Designing an antibody Fv against a plant autophagy-related protein

The target was an autophagy-related protein from Pentapetalae: MSSFKNEFSYEERLEESRDIIAKYPDRVPVIAERYSKTDLPEMEKKKFLVPRDMSVGQFIHILSIRLHLTPGKALFVFVENTLPQTASLMDTVYESFKDEDGFLYMSYSSEKTFGYADIQIHGH

The starting Fv, numbered sequentially along each chain, was: VH: QVQLVQSGAEVKKPGASVKVSCKASGYDFTKYWMNWVRQAPGQGLEWMGDILGRSGRTQYDKKFQGRVTMTRDTSISTAYMELSRLRSDDTAVYYCARIVLGSSNKEEEDVWGQGTTVTVSS VL: DIQMTQSPSFLSASVGDRVTITCRASQGIFKLLAWYQQKPEKAPKRLIYAASNLESGVPSRFSGSGSGTEFTLTISSLQPEDFATYYCQQSFDEVLTFGQGTKLEIK

All structures and binding outcomes here came from a structure prediction model, and none was measured in an assay.

The first variant, VL F30L, was predicted to impair binding severely. In the starting design, this CDR-L1 phenylalanine rested against target P51 and M54. With leucine there, the Fv could not be placed on the target with confidence, so there were no new contacts to compare. Leucine is also hydrophobic, but it may have lacked the breadth to cover that patch. The starting design remained the parent.

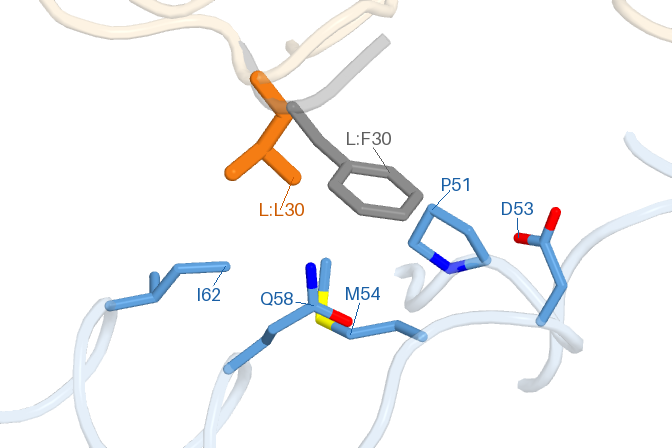
VL F30L is shown with target P51, M54 and I62, with the old side chain in gray, the new one in orange and target residues in blue. Here and below, any dashes link polar atoms that lie close in one sampled model; the description keeps to bonds found in a majority of the models.

VL L32Y, two positions along the same loop, outperformed the parent in silico. Leucine had lain against target R27 and P51, and tyrosine kept both partners. A flat ring can make broad contact with arginine and proline, which may explain the gain. Elsewhere, VH S55 gained a hydrogen bond to target D19, while VH L101 lost its backbone hydrogen bond to target K23, and VH V100 and VL F92 came away from target P25 and I62, respectively. This variant became the parent.

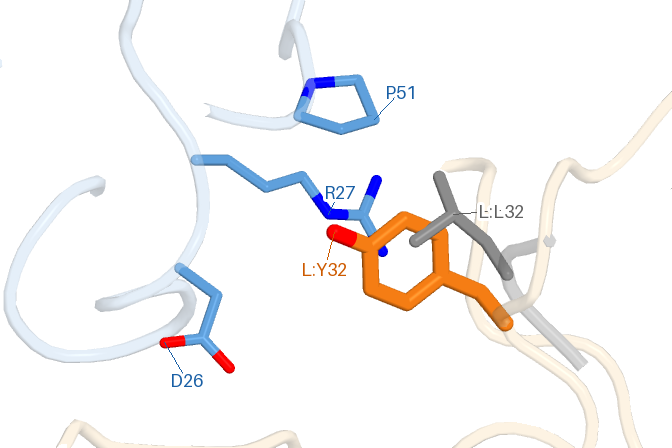
VL L32Y is shown beside target D26, R27 and P51.

Together, VH L52G, VH L101P and VL D93E were predicted to boost binding greatly. In CDR-L3, aspartate 93 had only grazed target Y24, whereas glutamate, one carbon longer, formed salt bridges with target K45 and R66. Its neighbour VL E94 gained a salt bridge to target K47. In CDR-H2, glycine gave up the leucine's contact with target D19, and in CDR-H3, proline lay against target K23 and Y24 as leucine had. VL F30 also lost contact with target D53.

Pairing an acidic loop with a basic patch is a plausible source of the gain, although no substitution was tested alone. All three were carried forward in the new parent.

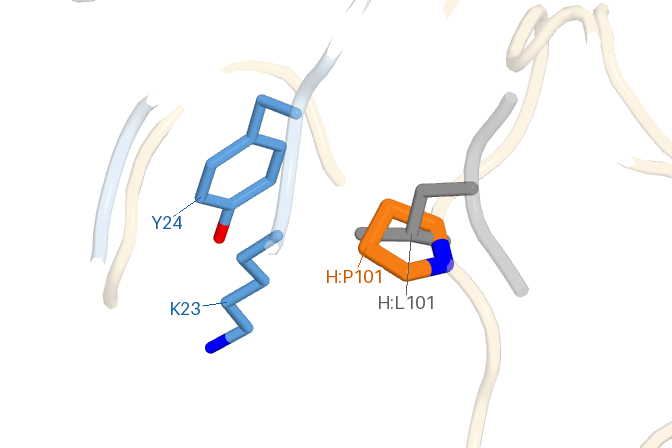
VH L101P is shown with target K23 and Y24.

VH P101F left predicted binding essentially unchanged. Phenylalanine met target K23 and Y24, just as proline and leucine had. The site seemed to accept nonpolar side chains of quite different shapes, with no reward for extra bulk. The parent kept its proline.

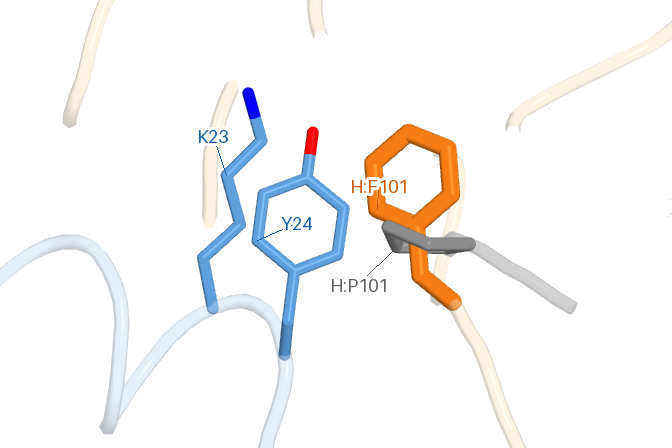
VH P101F is shown next to target K23 and Y24.

A variant combining VH R57T, VH G102E and VL E93T underperformed the parent by a wide margin in silico. In CDR-H2, R57 had stretched along a target helix, hydrogen bonding to the backbone of E12, touching E16 and forming a salt bridge with D19. Threonine only brushed target E16. The threonine at VL 93 gave up the salt bridges to target K45 and R66, and VL E94 lost its bridge to target K47.

The new CDR-H3 glutamate, replacing a glycine that had made little contact, touched target Y24 and paired with R27, but it also sat near the negative charge of target D26. The Fv shifted on the target. The new salt bridge probably could not repay the losses in two other loops.

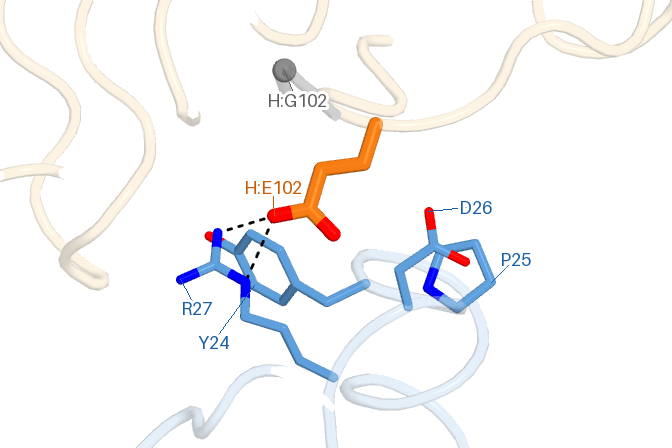
VH G102E is shown with target Y24, P25, D26 and R27.

On its own, VL F92P was predicted to diminish binding sharply. The backbone hydrogen bond from this CDR-L3 position to target R27 survived, but the Fv moved. VL Y32 lost a hydrogen bond that it made to target D26 in the parent, VL E94 left target L49, and VH P101 left target K23, while new contacts formed with target D19, Y24 and P25. Proline restricts the backbone, so a change in loop shape, the loss of the aromatic ring, or both may have been responsible.

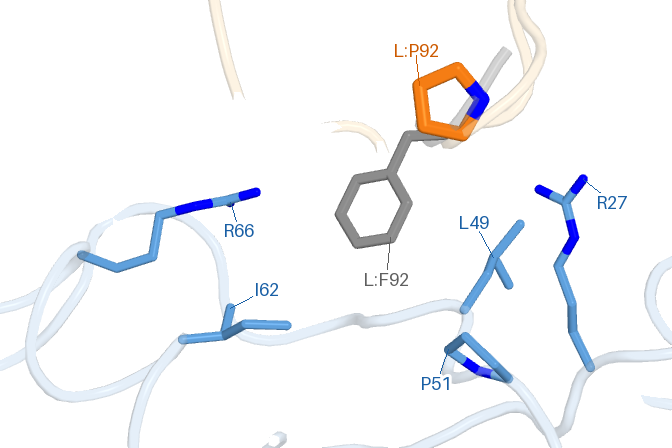
VL F92P is shown among target R27, L49, P51, I62 and R66.

With VL Y32D, VL F92S and VL E94Y, the Fv fell far below the parent in silico. Aspartate 32 formed a salt bridge with target R27, but it lost the contact with target P51 and put a negative charge beside target D26, the tyrosine's hydrogen bond partner. Serine 92 no longer made the backbone hydrogen bond to target R27. Tyrosine 94 stayed against target L49 and made backbone hydrogen bonds with K23 and Y24, at the cost of the salt bridge to K47. Any of these losses could have contributed.

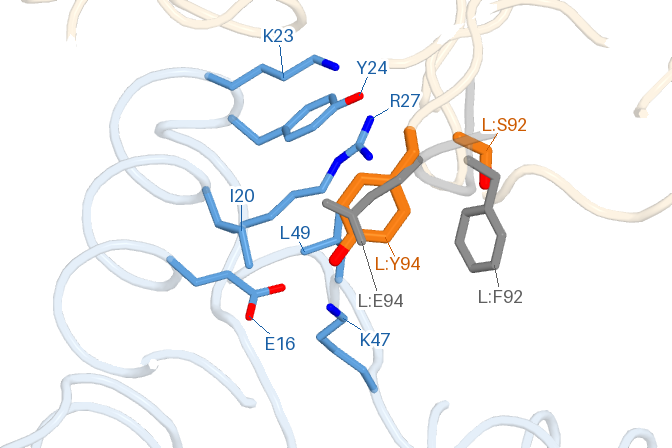
VL E94Y and VL F92S are shown with target K23, Y24, R27, K47 and L49.

The single substitution VL Y32K was predicted to impair binding heavily. Lysine still lay against target R27 and P51, and it formed salt bridges with target D26 and D53. However, its positive charge sat close to that of R27, and VL E93 lost its bridge to target K45. Because the target presents opposite charges side by side at D26 and R27, a charged residue that attracts one is liable to repel the other. Neutral tyrosine could engage both without that conflict.

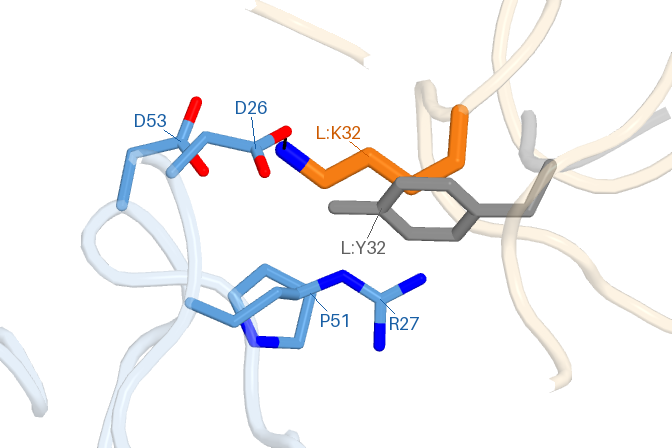
VL Y32K is shown with target D26, R27, P51 and D53.

Next came VH R57K, VL F30W and VL Y32D, which together greatly underperformed in silico. Lysine 57 formed salt bridges with target E16 and D19 but lacked the arginine's hydrogen bond to the E12 backbone. VL F30 had touched target M54 and I62 in this parent; tryptophan left I62, spread over P51, D53, M54 and Q58, and hydrogen bonded to D53. Aspartate 32 again paired with target R27 while sitting close to D26. That recurring charge conflict is a reasonable suspect, though aspartate was never tested alone.

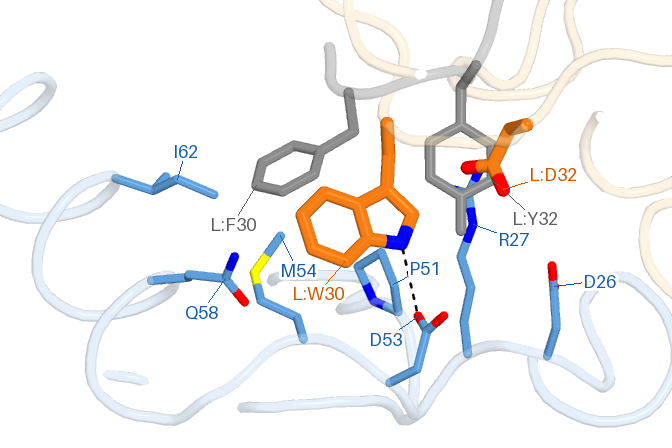
VL F30W and VL Y32D are shown with target D26, R27, P51, D53, M54, Q58 and I62.

Combining VH D50I, VH S104N and VL S91R was predicted to diminish binding drastically. In the parent, D50 in CDR-H2 formed a salt bridge with target K23, S91 in CDR-L3 made a backbone hydrogen bond to target R27, and S104 in CDR-H3 skimmed target P25 and D26. No reliable arrangement of the complex emerged for the variant. On chemical grounds alone, removing the charge partner of K23 and bringing an arginine toward R27 could each have been costly.

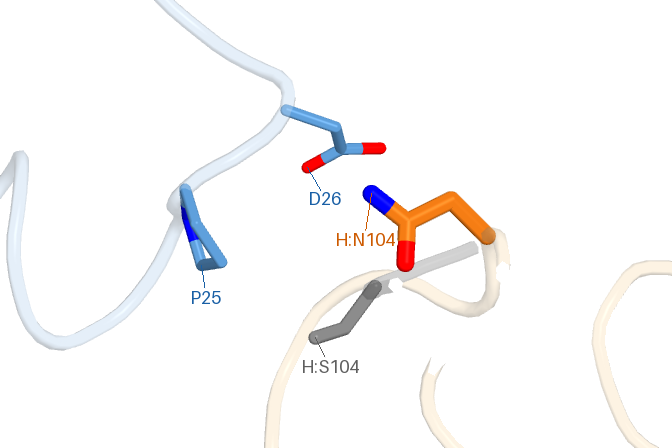
VH S104N is shown near target P25 and D26, with the variant laid onto the parent's pose.

VL F92R performed far worse than the parent in silico. Arginine preserved the backbone hydrogen bond to target R27 but brought a positive charge close to target R66, a partner of VL E93. Repulsion is a likely contributor. Since proline had also kept that hydrogen bond and fared poorly, the phenylalanine side chain probably mattered in its own right.

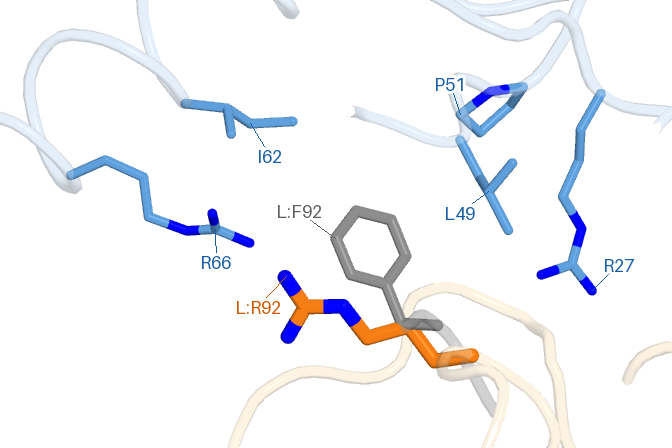
VL F92R is shown with target R27, I62 and R66.

For VH S104R, VL F30Y and VL Y32M, the prediction was strongly impaired binding. Arginine 104 made firmer contact with target P25 but approached the like charge of target R52. Tyrosine 30 covered target P51, D53 and M54 and hydrogen bonded to D53, leaving I62 as tryptophan had. Methionine 32 stayed against target R27 and P51 without the hydrogen bond to D26. VL E93 also lost its salt bridges to target K45 and R66, so the cost may have extended beyond the substituted sites.

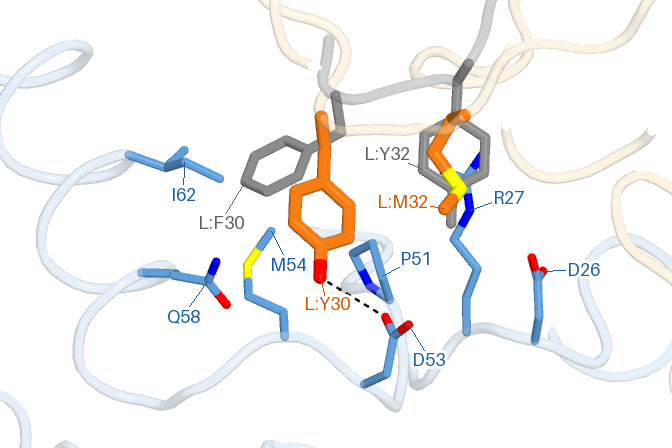
VL F30Y and VL Y32M are shown with target D26, R27, P51, D53, M54 and I62.

VL Y32V was predicted to diminish binding, though less severely than lysine at the same position. Valine touched target R27 but lost both the contact with P51 and the hydrogen bond to D26. Elsewhere, contacts with target P25 and I62 returned, while VH R57 came off target E16 and VH P101 off target K23. A small neutral side chain avoided the charge conflict, but it appeared too short to do the tyrosine's work.

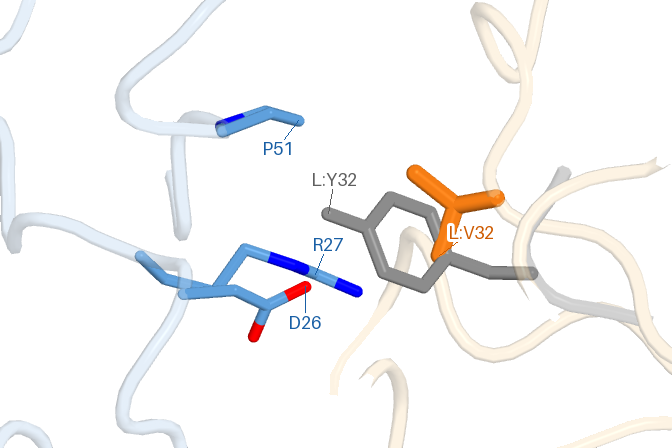
VL Y32V is shown beside target D26, R27 and P51.

The variant carrying VH S104N, VL F92Y and VL E94W underperformed badly in silico. Asparagine 104 found no stable partner, and tyrosine 92 kept the backbone hydrogen bond to target R27. Tryptophan 94 settled against target I20 and Y24, with backbone hydrogen bonds to K23 and Y24, in place of the glutamate's contacts with K47 and L49. VL E93 lost its salt bridge to target K45, and VL Y32 its hydrogen bond to target D26. The added aromatic contact may have been a poor trade for the charge pairs of CDR-L3.

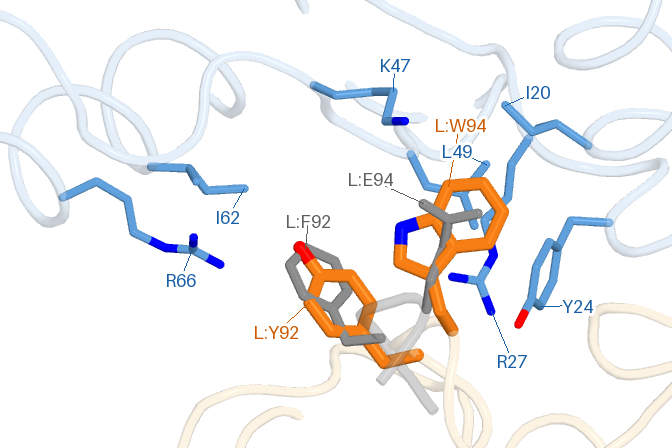
VL E94W and VL F92Y are shown with target I20, Y24, R27, K47 and L49.

VH S104F, VL F30V and VL E94L were together predicted to impair binding severely. The complex could not be modelled with confidence, leaving no new contacts to explain the result. The substitutions put bulk at the edge of the interface, shrank the side chain that had met target M54 and I62, and removed the charge partner of target K47. The outcome echoed VL F30L, but it could not be assigned to position 30 alone.

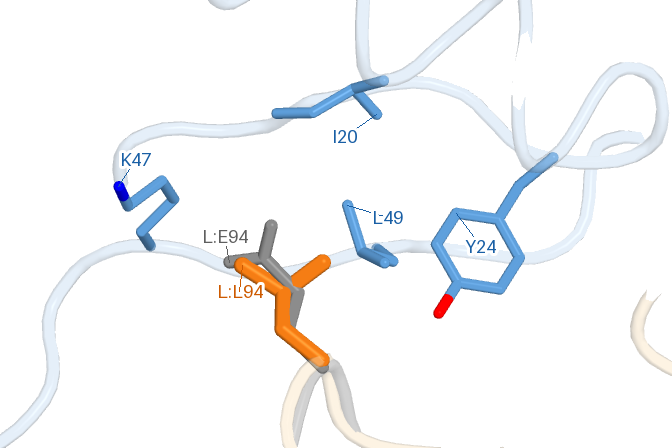
VL E94L is shown with target I20, Y24, K47 and L49.

The best design overall was the third variant, which carried VH L52G, VH L101P, VL L32Y and VL D93E. It far outperformed the starting Fv in silico, and its interface was predicted with confidence. Its sequence was: VH: QVQLVQSGAEVKKPGASVKVSCKASGYDFTKYWMNWVRQAPGQGLEWMGDIGGRSGRTQYDKKFQGRVTMTRDTSISTAYMELSRLRSDDTAVYYCARIVPGSSNKEEEDVWGQGTTVTVSS VL: DIQMTQSPSFLSASVGDRVTITCRASQGIFKYLAWYQQKPEKAPKRLIYAASNLESGVPSRFSGSGSGTEFTLTISSLQPEDFATYYCQQSFEEVLTFGQGTKLEIK

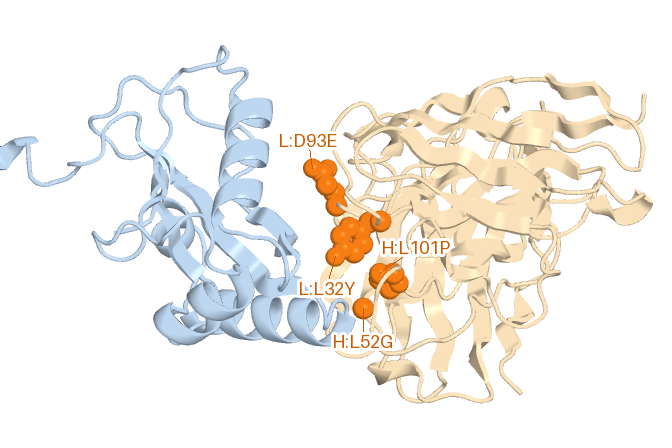
The whole final complex is shown with the target in pale blue, the Fv in pale orange and the side chains that differ from the start as orange spheres.

Against this target, the predictions favored a VL surface of aromatic rings alongside acidic side chains. At VL 32 they preferred tyrosine, which covered target R27 and P51 and hydrogen bonded to D26, over leucine, valine or lysine. They favored keeping phenylalanine at VL 30, against target M54 and I62, and at VL 92, whose backbone joined that of VL S91 in holding target R27. Glutamates at VL 93 and 94 matched target K45, R66 and K47, although the evidence for them came only from combined substitutions.

In VH, the favored design used W33, S55 and R57 around target D19, and the acidic D50 against target K23, none of them tested individually. VH 101 accepted either proline or phenylalanine against target K23 and Y24. The predictions argued against shrinking the VL aromatics, removing the CDR-L3 acids, placing either charge between target D26 and R27, and putting a positive charge near target R66. New salt bridges or larger rings brought no predicted benefit when they came at those costs.